Designing a minibinder for a DUF4367 domain-containing protein from Sphingobacterium

Target sequence: MSVLKIIVNKKEVLIPYKFERKYGLVNYIINGKNGAVYYFRKYDEGDFHLAYGTMKEELAGAIIESIKEIHK

Starting binder: MTEAQREMRRLSQELIRVFDRLDRLYARLKRAKARGLLPGLTDEQLAAMFRRRNDRVAARFQRIQRELFGEELAEAERAFERELGEEGQ

Computed backbone of the complex, before any changes:
Amino acid sequence: MSVLKIIVNKKEVLIPYKFERKYGLVNYIINGKNGAVYYFRKYDEGDFHLAYGTMKEELAGAIIESIKEIHK
Amino acid sequence: MTEAQREMRRLSQELIRVFDRLDRLYARLKRAKARGLLPGLTDEQLAAMFRRRNDRVAARFQRIQRELFGEELAEAERAFERELGEEGQ
């Protein structure tokens, strides 16, 4: 299980994720709690975005910044 | 997990299958474009068309989840955000 590191309230929090790359597109999948699921996706040279799931913008942004740090 | 929570996860997994089909078509059209078969369509236009389509499909799945699972979904999402906010304590 791979983990993302994000900063929440000035502290590091670890979030497990799954990574998929198919057809030149990527999906970072976060299984939340009690059946909630979040997909962070991007096309080719585009930016990562929250494609599925609902969360506060600040939290989604923190996750995207962490994804950008690890994505090569 | 409860049965409702498992069904929520299954619906999310169905969206992945739909994404796979759209992403496959996108890749095929990109190859066709590289061979000159889609004149007048830029790479940027093609990507935007598929991003918009994916966004619309995802929004439909989200609405269905809210209609079928309502408060269960909202509570699950709030619970996750609370857990992340408390993990740094």

The structures and binding effects below all come from a prediction model, so take them as plausible guesses rather than measurements.

Round 1 puts A76->Y/G88->A into the starting binder, and the result ranks worse. Binder A76, on helix 2, rests against target N34, while the tyrosine reaches target G35 and A36 and hydrogen-bonds to the backbone there. A88 keeps a backbone bond to target K11 and adds V8. However, binder Q5 and M8 lose the N34-G35 loop, so the large ring may be crowding out helix 1.

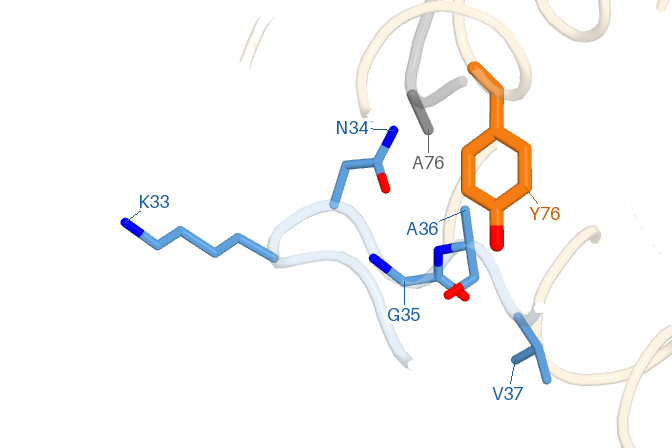
Binder A76->Y beside target K33 through V37, with the old side chain in gray, the new one in orange and target residues in blue. Each close-up shows one of several predicted models, with close polar atoms joined by dashes; the text follows the consensus of the predictions, so the two can differ.

Round 2, K30->H/F80->E, comes out far behind in the prediction. On helix 1, H30 reduces a salt bridge with target D44 to a hydrogen bond. Binder F80 lies against target I30, G32 and Y38, whereas glutamate loses I30 and bonds to the K33 backbone. Putting a charge on that greasy patch is the likelier problem, though the pair isn't separated.

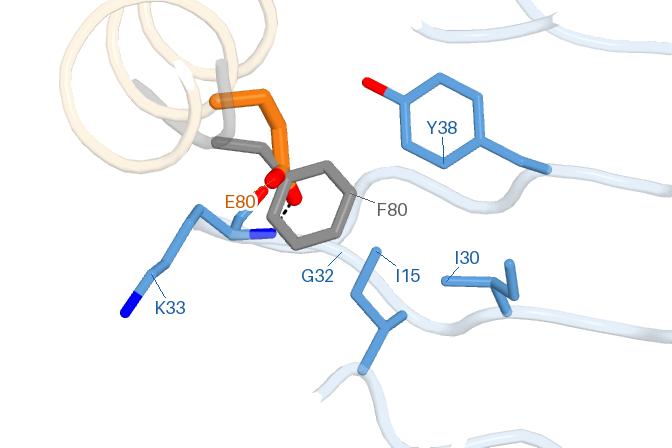
Binder F80->E with target I15, I30, G32, K33 and Y38.

With L15->V/D23->E, both on helix 1, round 3 underperforms badly in silico. Binder L15 spans target Y39 and Y52, but the shorter valine reaches only Y52. Binder E23 keeps the aspartate's salt bridge to target R41 while losing target Y23. Binder F61 also leaves Y52, so thinner cover over these tyrosines could explain the drop.

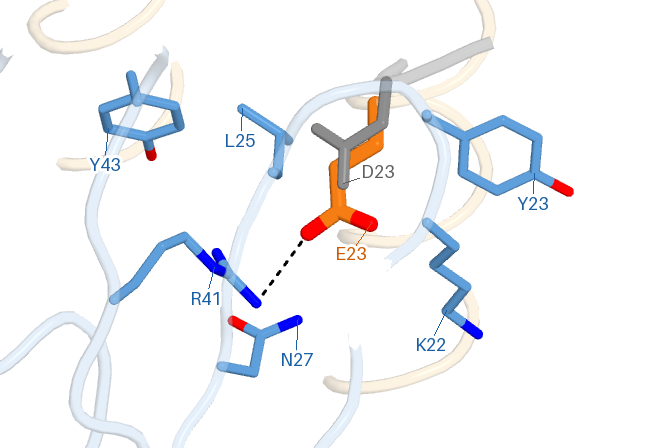
Binder D23->E with target K22, Y23, L25, N27, R41 and Y43.

Round 4 tries L15->E/D20->E and ranks far worse. Binder E15 holds target Y52 but not Y39, and places a charge beside an aromatic ring. Binder D20 has a salt bridge to target K22, which the longer E20 only grazes. Keeping the same charge does not guarantee the same geometry.

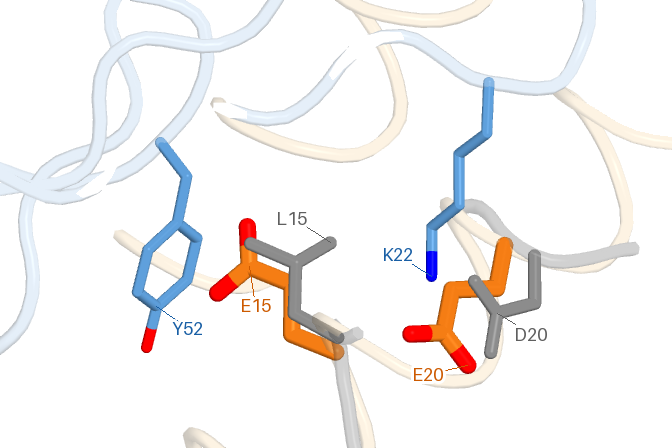
Binder L15->E/D20->E near target K22 and Y52, with the old binder laid onto the new pose.

In round 5, R24->V/A76->M comes out behind. Binder V24 still touches target Y23 but cannot make the arginine's hydrogen bond to it. M76 extends from target N34 to A36, and binder M8 loses target G35, as it does with tyrosine at 76. Extra bulk here may compete with helix 1.

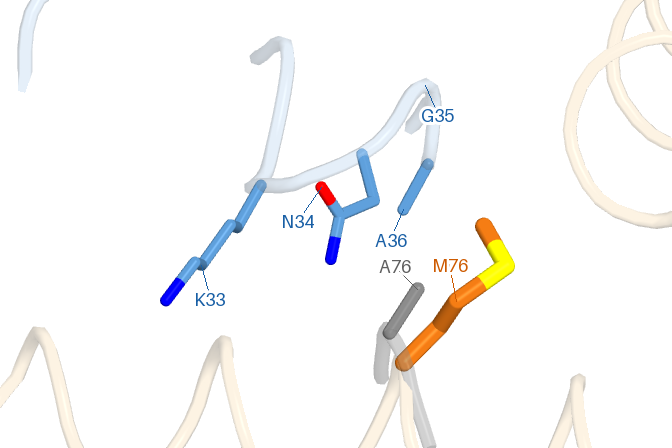
Binder A76->M with target K33, N34, G35 and A36.

Round 6 brings F50->Y/A79->L on helix 2, which underperforms the running best, still the starting binder. Binder F50 sits against target Y43 and makes a backbone hydrogen bond with it, while Y50 hardly reaches it. L79 leans on target K33, which alanine only brushes. That gain may be too small to pay for the looser hold on Y43.

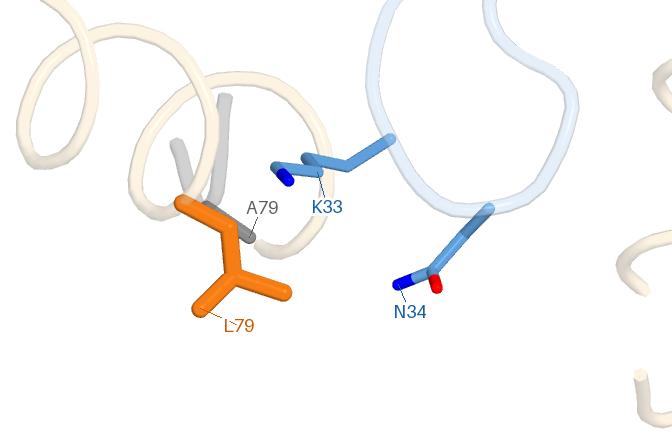
Binder A79->L beside target K33 and N34.

Round 7, Q62->E/E77->D, ranks about the same and is not kept. Binder E62 does the glutamine's job, lying against target Y52 and bonding to the G53 backbone, presumably because the two have nearly the same shape. D77 trades contact with target T54 for a hydrogen bond to target Y38.

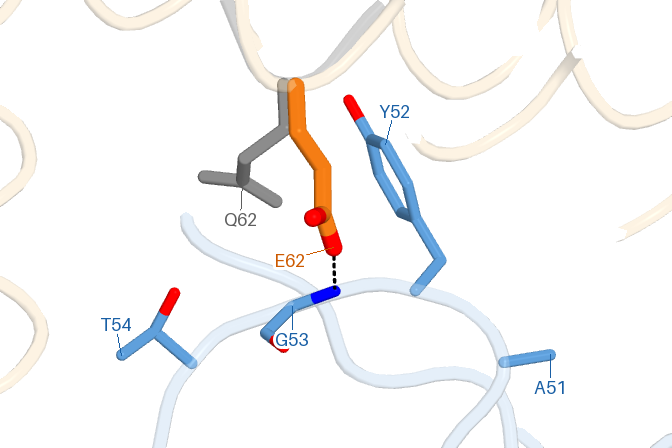
Binder Q62->E with target A51, Y52, G53 and T54.

For round 8 the substitutions are L15->Q/R24->K, and the design ranks worse. Binder Q15 retains target Y52 and loses Y39, while K24 touches target Y23 without the arginine's hydrogen bond. Valine, glutamate and glutamine at 15 all appear in weaker-ranking designs, which suggests leucine's size and hydrophobicity both matter, although each comes with a second change.

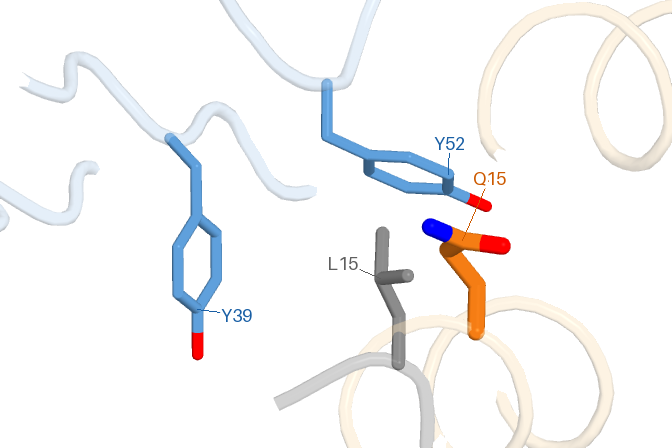
Binder L15->Q with target Y39 and Y52.

L73->R/E77->V, in round 9, comes out level in the prediction and is set aside. Binder L73 has no lasting target contact, while arginine hydrogen-bonds to target T54. V77 touches T54 as the glutamate does. Binder S12 loses its backbone bond to target Y39 but gains a bond to Y52, so the changes may simply cancel.

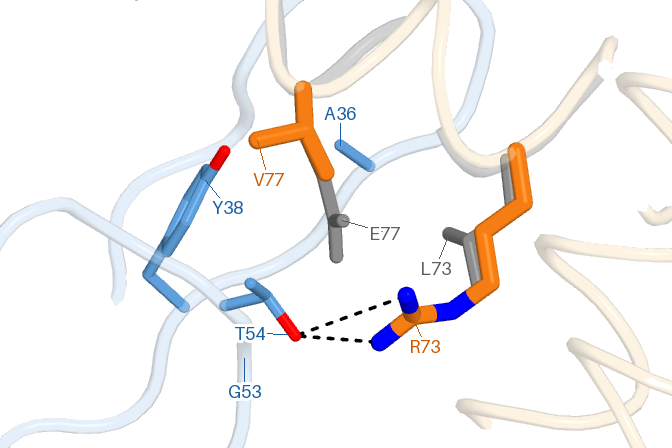
Binder L73->R/E77->V with target A36, Y38, G53 and T54.

Round 10 tests A47->E/N54->S on helix 2, and it outperforms the starting binder in silico. Binder A47 makes no consistent contact, but glutamate reaches target Y43 and E45 and hydrogen-bonds to the backbone of E45 and G46. S54 preserves the asparagine's bond to Y43. The new grip on this loop is the plausible cause, though neither substitution is tested alone. Both carry forward in the new running best.

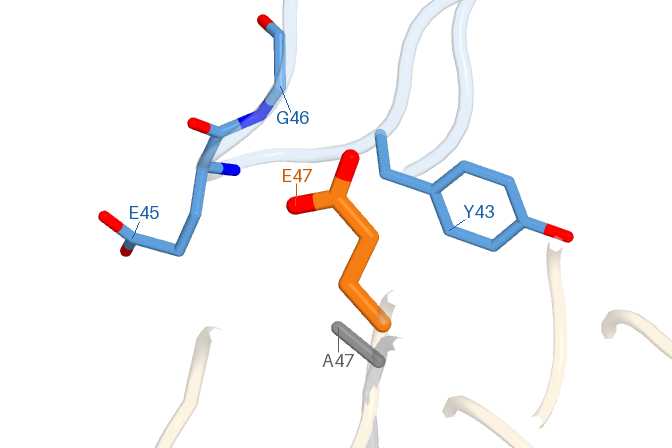
Binder A47->E with target Y43, E45 and G46.

On that background, round 11 adds Q62->K/F80->L and ranks worse. Binder K62 stays on target Y52 but loses the bond to the G53 backbone that both glutamine and glutamate make. L80 keeps target Y38 and moves toward M55 and L59, abandoning I30, G32 and K33. Hydrophobicity alone may not replace the broad phenyl ring.

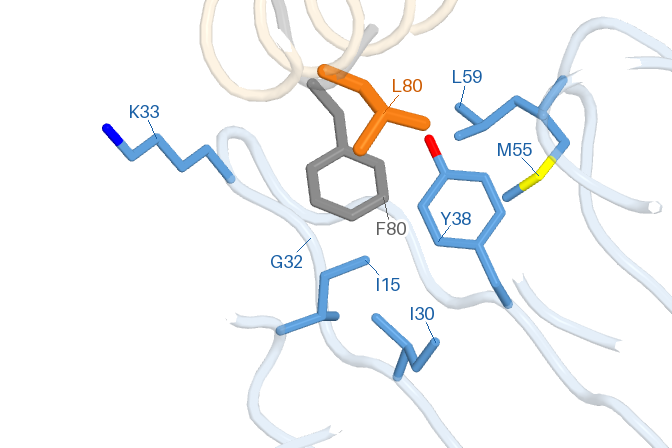
Binder F80->L with target I15, I30, G32, K33, Y38, M55 and L59.

Round 12 is S12->N/L73->Q, which comes out well behind the running best. On helix 1, N12 keeps the serine's contact with target V37 but exchanges a backbone bond with target Y39 for a bond to the G35 backbone. Q73 merely skims target A36, where leucine has no regular partner. Binder R9 loses target N31 and V37, but the contacts don't reveal which substitution causes so large a drop.

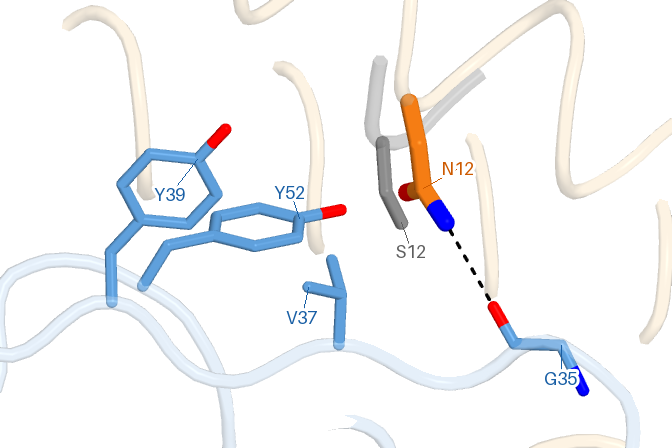
Binder S12->N with target G35, V37, Y39 and Y52.

In round 13, Y26->R/A27->R on helix 1 underperforms in silico. Binder R26 retains the tyrosine's contacts with target L25 and Y43, and adds a salt bridge to D44 and a bond to the Y23 backbone. R27 touches target Y23, as alanine does. Locally this looks fine, but binder R9 and S12 lose contacts farther along the helix, which may outweigh the gains.

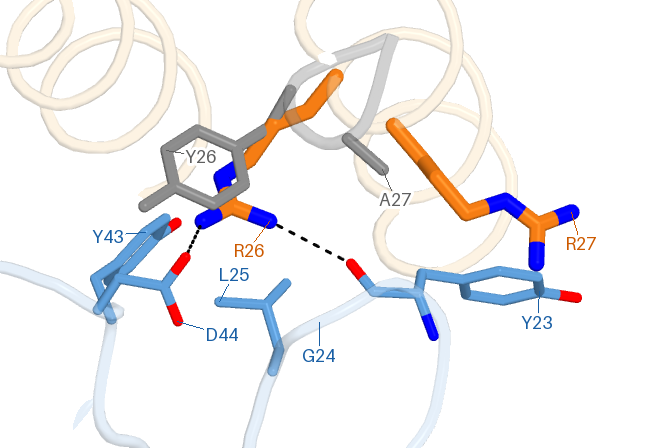
Binder Y26->R/A27->R with target Y23, G24, L25, Y43 and D44.

Round 14, D20->Q/A79->Q, ranks worse. Neutral binder Q20 still meets target K22, but without the aspartate's salt bridge or its contact with target Y23. Q79 leaves target K33 and only grazes N34. As with glutamate at 20, the missing ion pair is a reasonable suspect.

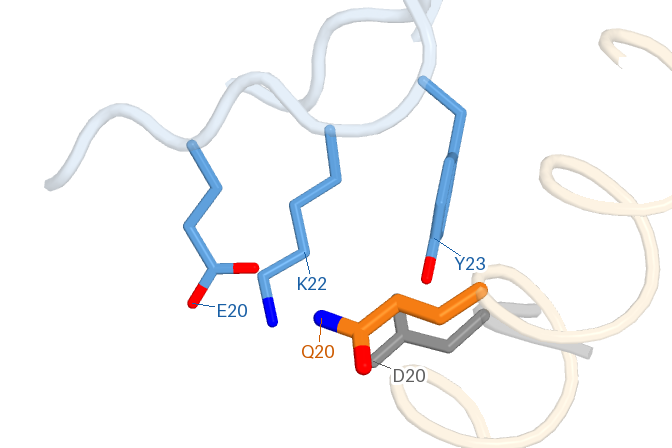
Binder D20->Q with target E20, K22 and Y23.

Round 15 combines S12->N/A27->R and comes out ahead in the prediction. The binder shifts on the target. N12 again replaces the serine's Y39 backbone bond with a bond to target G35 and keeps V37, but now also lies against and hydrogen-bonds to target Y52. Binder M1 and M8 pick up target N34 and A36, while binder L15 lets go of Y39. R27 gives up alanine's contact with target Y23 and finds no stable partner.

Each of these substitutions also appears in a pair that ranks worse, so neither can take the credit alone. Together they may favor a placement in which the asparagine's amide links the target's G35 loop to Y52. Both join the running best.

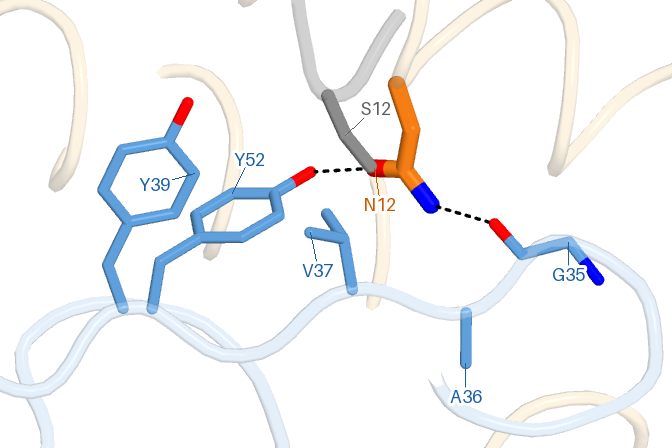
Binder S12->N with target G35, A36, V37, Y39 and Y52.

With D55->Y/L84->V on helix 2, round 16 ranks far worse. In the running best, binder D55 forms a salt bridge with target R41 and a hydrogen bond with Y43, and tyrosine keeps neither. Binder L84 covers target V13, I15 and L59, while the shorter valine misses I15. The binder moves, and either the polar or the hydrophobic loss could be responsible.

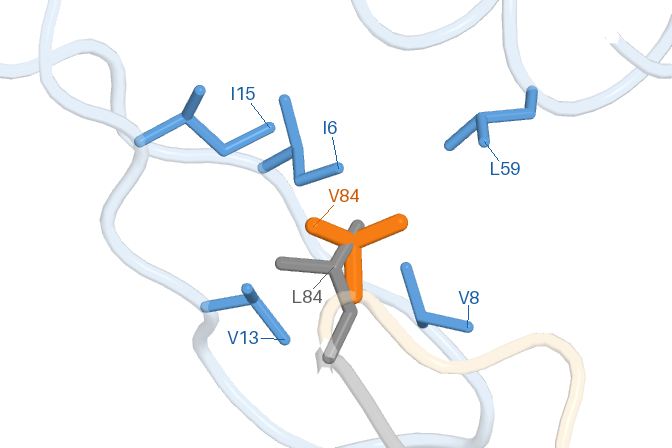
Binder L84->V with target I6, V8, V13, I15 and L59.

Round 17, I16->Y/S54->W, performs about the same in silico and is not carried forward. Binder I16 only brushes target Y39, and Y16 has no persistent contact. Binder S54 now hydrogen-bonds to target R41, while tryptophan gives up that bond and spreads across target Y23, L25, N27, Y39, R41 and A51. There seems to be room for a large ring, but the added surface brings no net predicted gain.

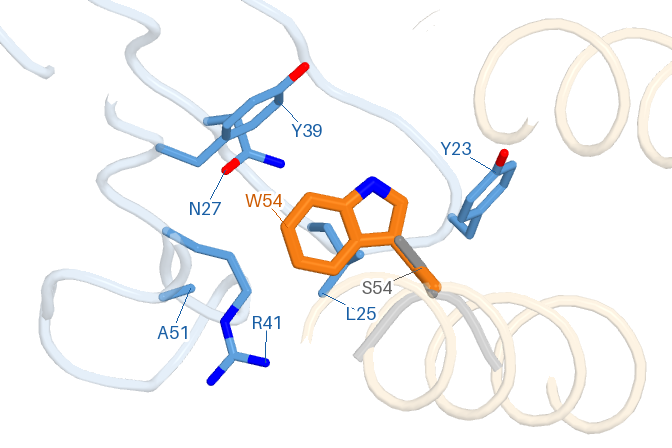
Binder S54->W with target Y23, L25, N27, Y39, R41 and A51.

In round 18, N12->V/A58->K comes out far behind. Binder V12 still touches target V37 and Y52, but its side chain cannot make the hydrogen bonds to G35 and Y52. On helix 2, K58 turns alanine's faint contacts into firmer ones with target A51 and Y52 and bonds to the L50 backbone. The pose changes, perhaps because the amide is gone, perhaps because lysine needs more room.

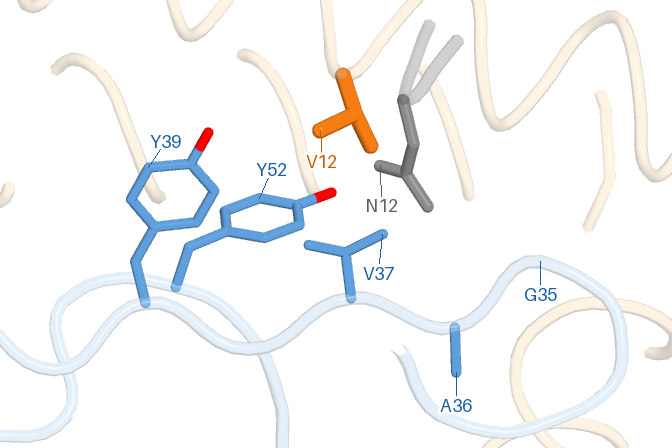
Binder N12->V with target G35, A36, V37, Y39 and Y52.

Round 19 makes Q5->T/F50->Y and underperforms by a wide margin. Binder T5 keeps the glutamine's contact with target N34 and adds a bond to its backbone. Binder Y50 leaves the phenylalanine's partner, target Y23, for L25, Y43 and a hydrogen bond to R41. The binder shifts, and its M1, M8 and R9 lose the target's N34 to A36 stretch. The new bonds apparently come at the expense of the overall placement.

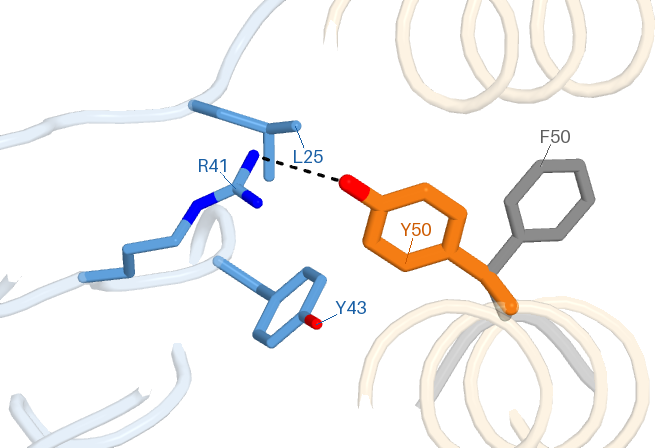
Binder F50->Y with target L25, R41 and Y43, with the old binder laid onto the new pose.

The best design overall is the one from round 15, carrying S12->N/A27->R/A47->E/N54->S. It ranks far better than the start, and its interface is predicted with confidence.

Final binder: MTEAQREMRRLNQELIRVFDRLDRLYRRLKRAKARGLLPGLTDEQLEAMFRRRSDRVAARFQRIQRELFGEELAEAERAFERELGEEGQ

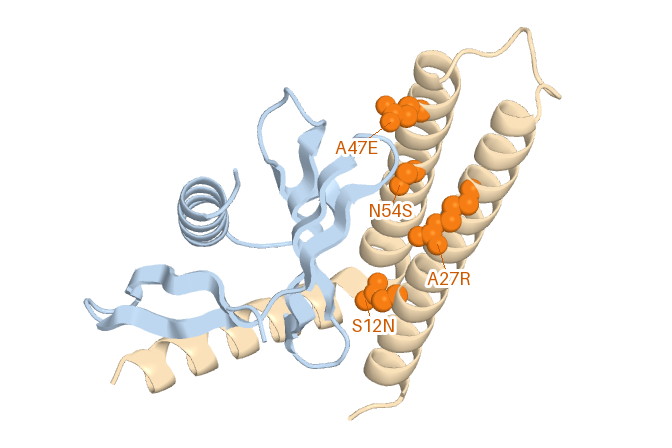
The whole final complex, with the target in pale blue, the binder in pale orange and the side chains that differ from the start as orange spheres.

So what does this target want? Bearing in mind that every substitution is tested in a pair, the predictions favor hydrophobic cover in two places. Binder F80 and L84 supply a broad ring and a full-length aliphatic side chain for the patch formed by target V13, I15, Y38, M55 and L59. Binder L15, F61 and F19 cover target Y52 and Y39. Phenylalanine is also preferred to tyrosine at binder 50, which ends up against target Y23 along with Y26 and E47.

Around these, the predictions favor precisely placed polar groups. In the final pose, binder N12 links target G35 and Y52, glutamine at 62 bonds to the target G53 backbone, and S54 and D55 engage target R41. Binder D23, E81 and E83 pair with target K22, K56 and K33. Binder 77 appears tolerant, and 54 can take a large side chain.

The predictions argue against shrinking the hydrophobic side chains at binder 15, 80 and 84, making 15 or 80 polar, adding bulk at 76, and removing the hydrogen-bonding groups at 12 and 55. Above all, they favor substitutions that leave both helices well seated, since new local contacts often come with losses elsewhere.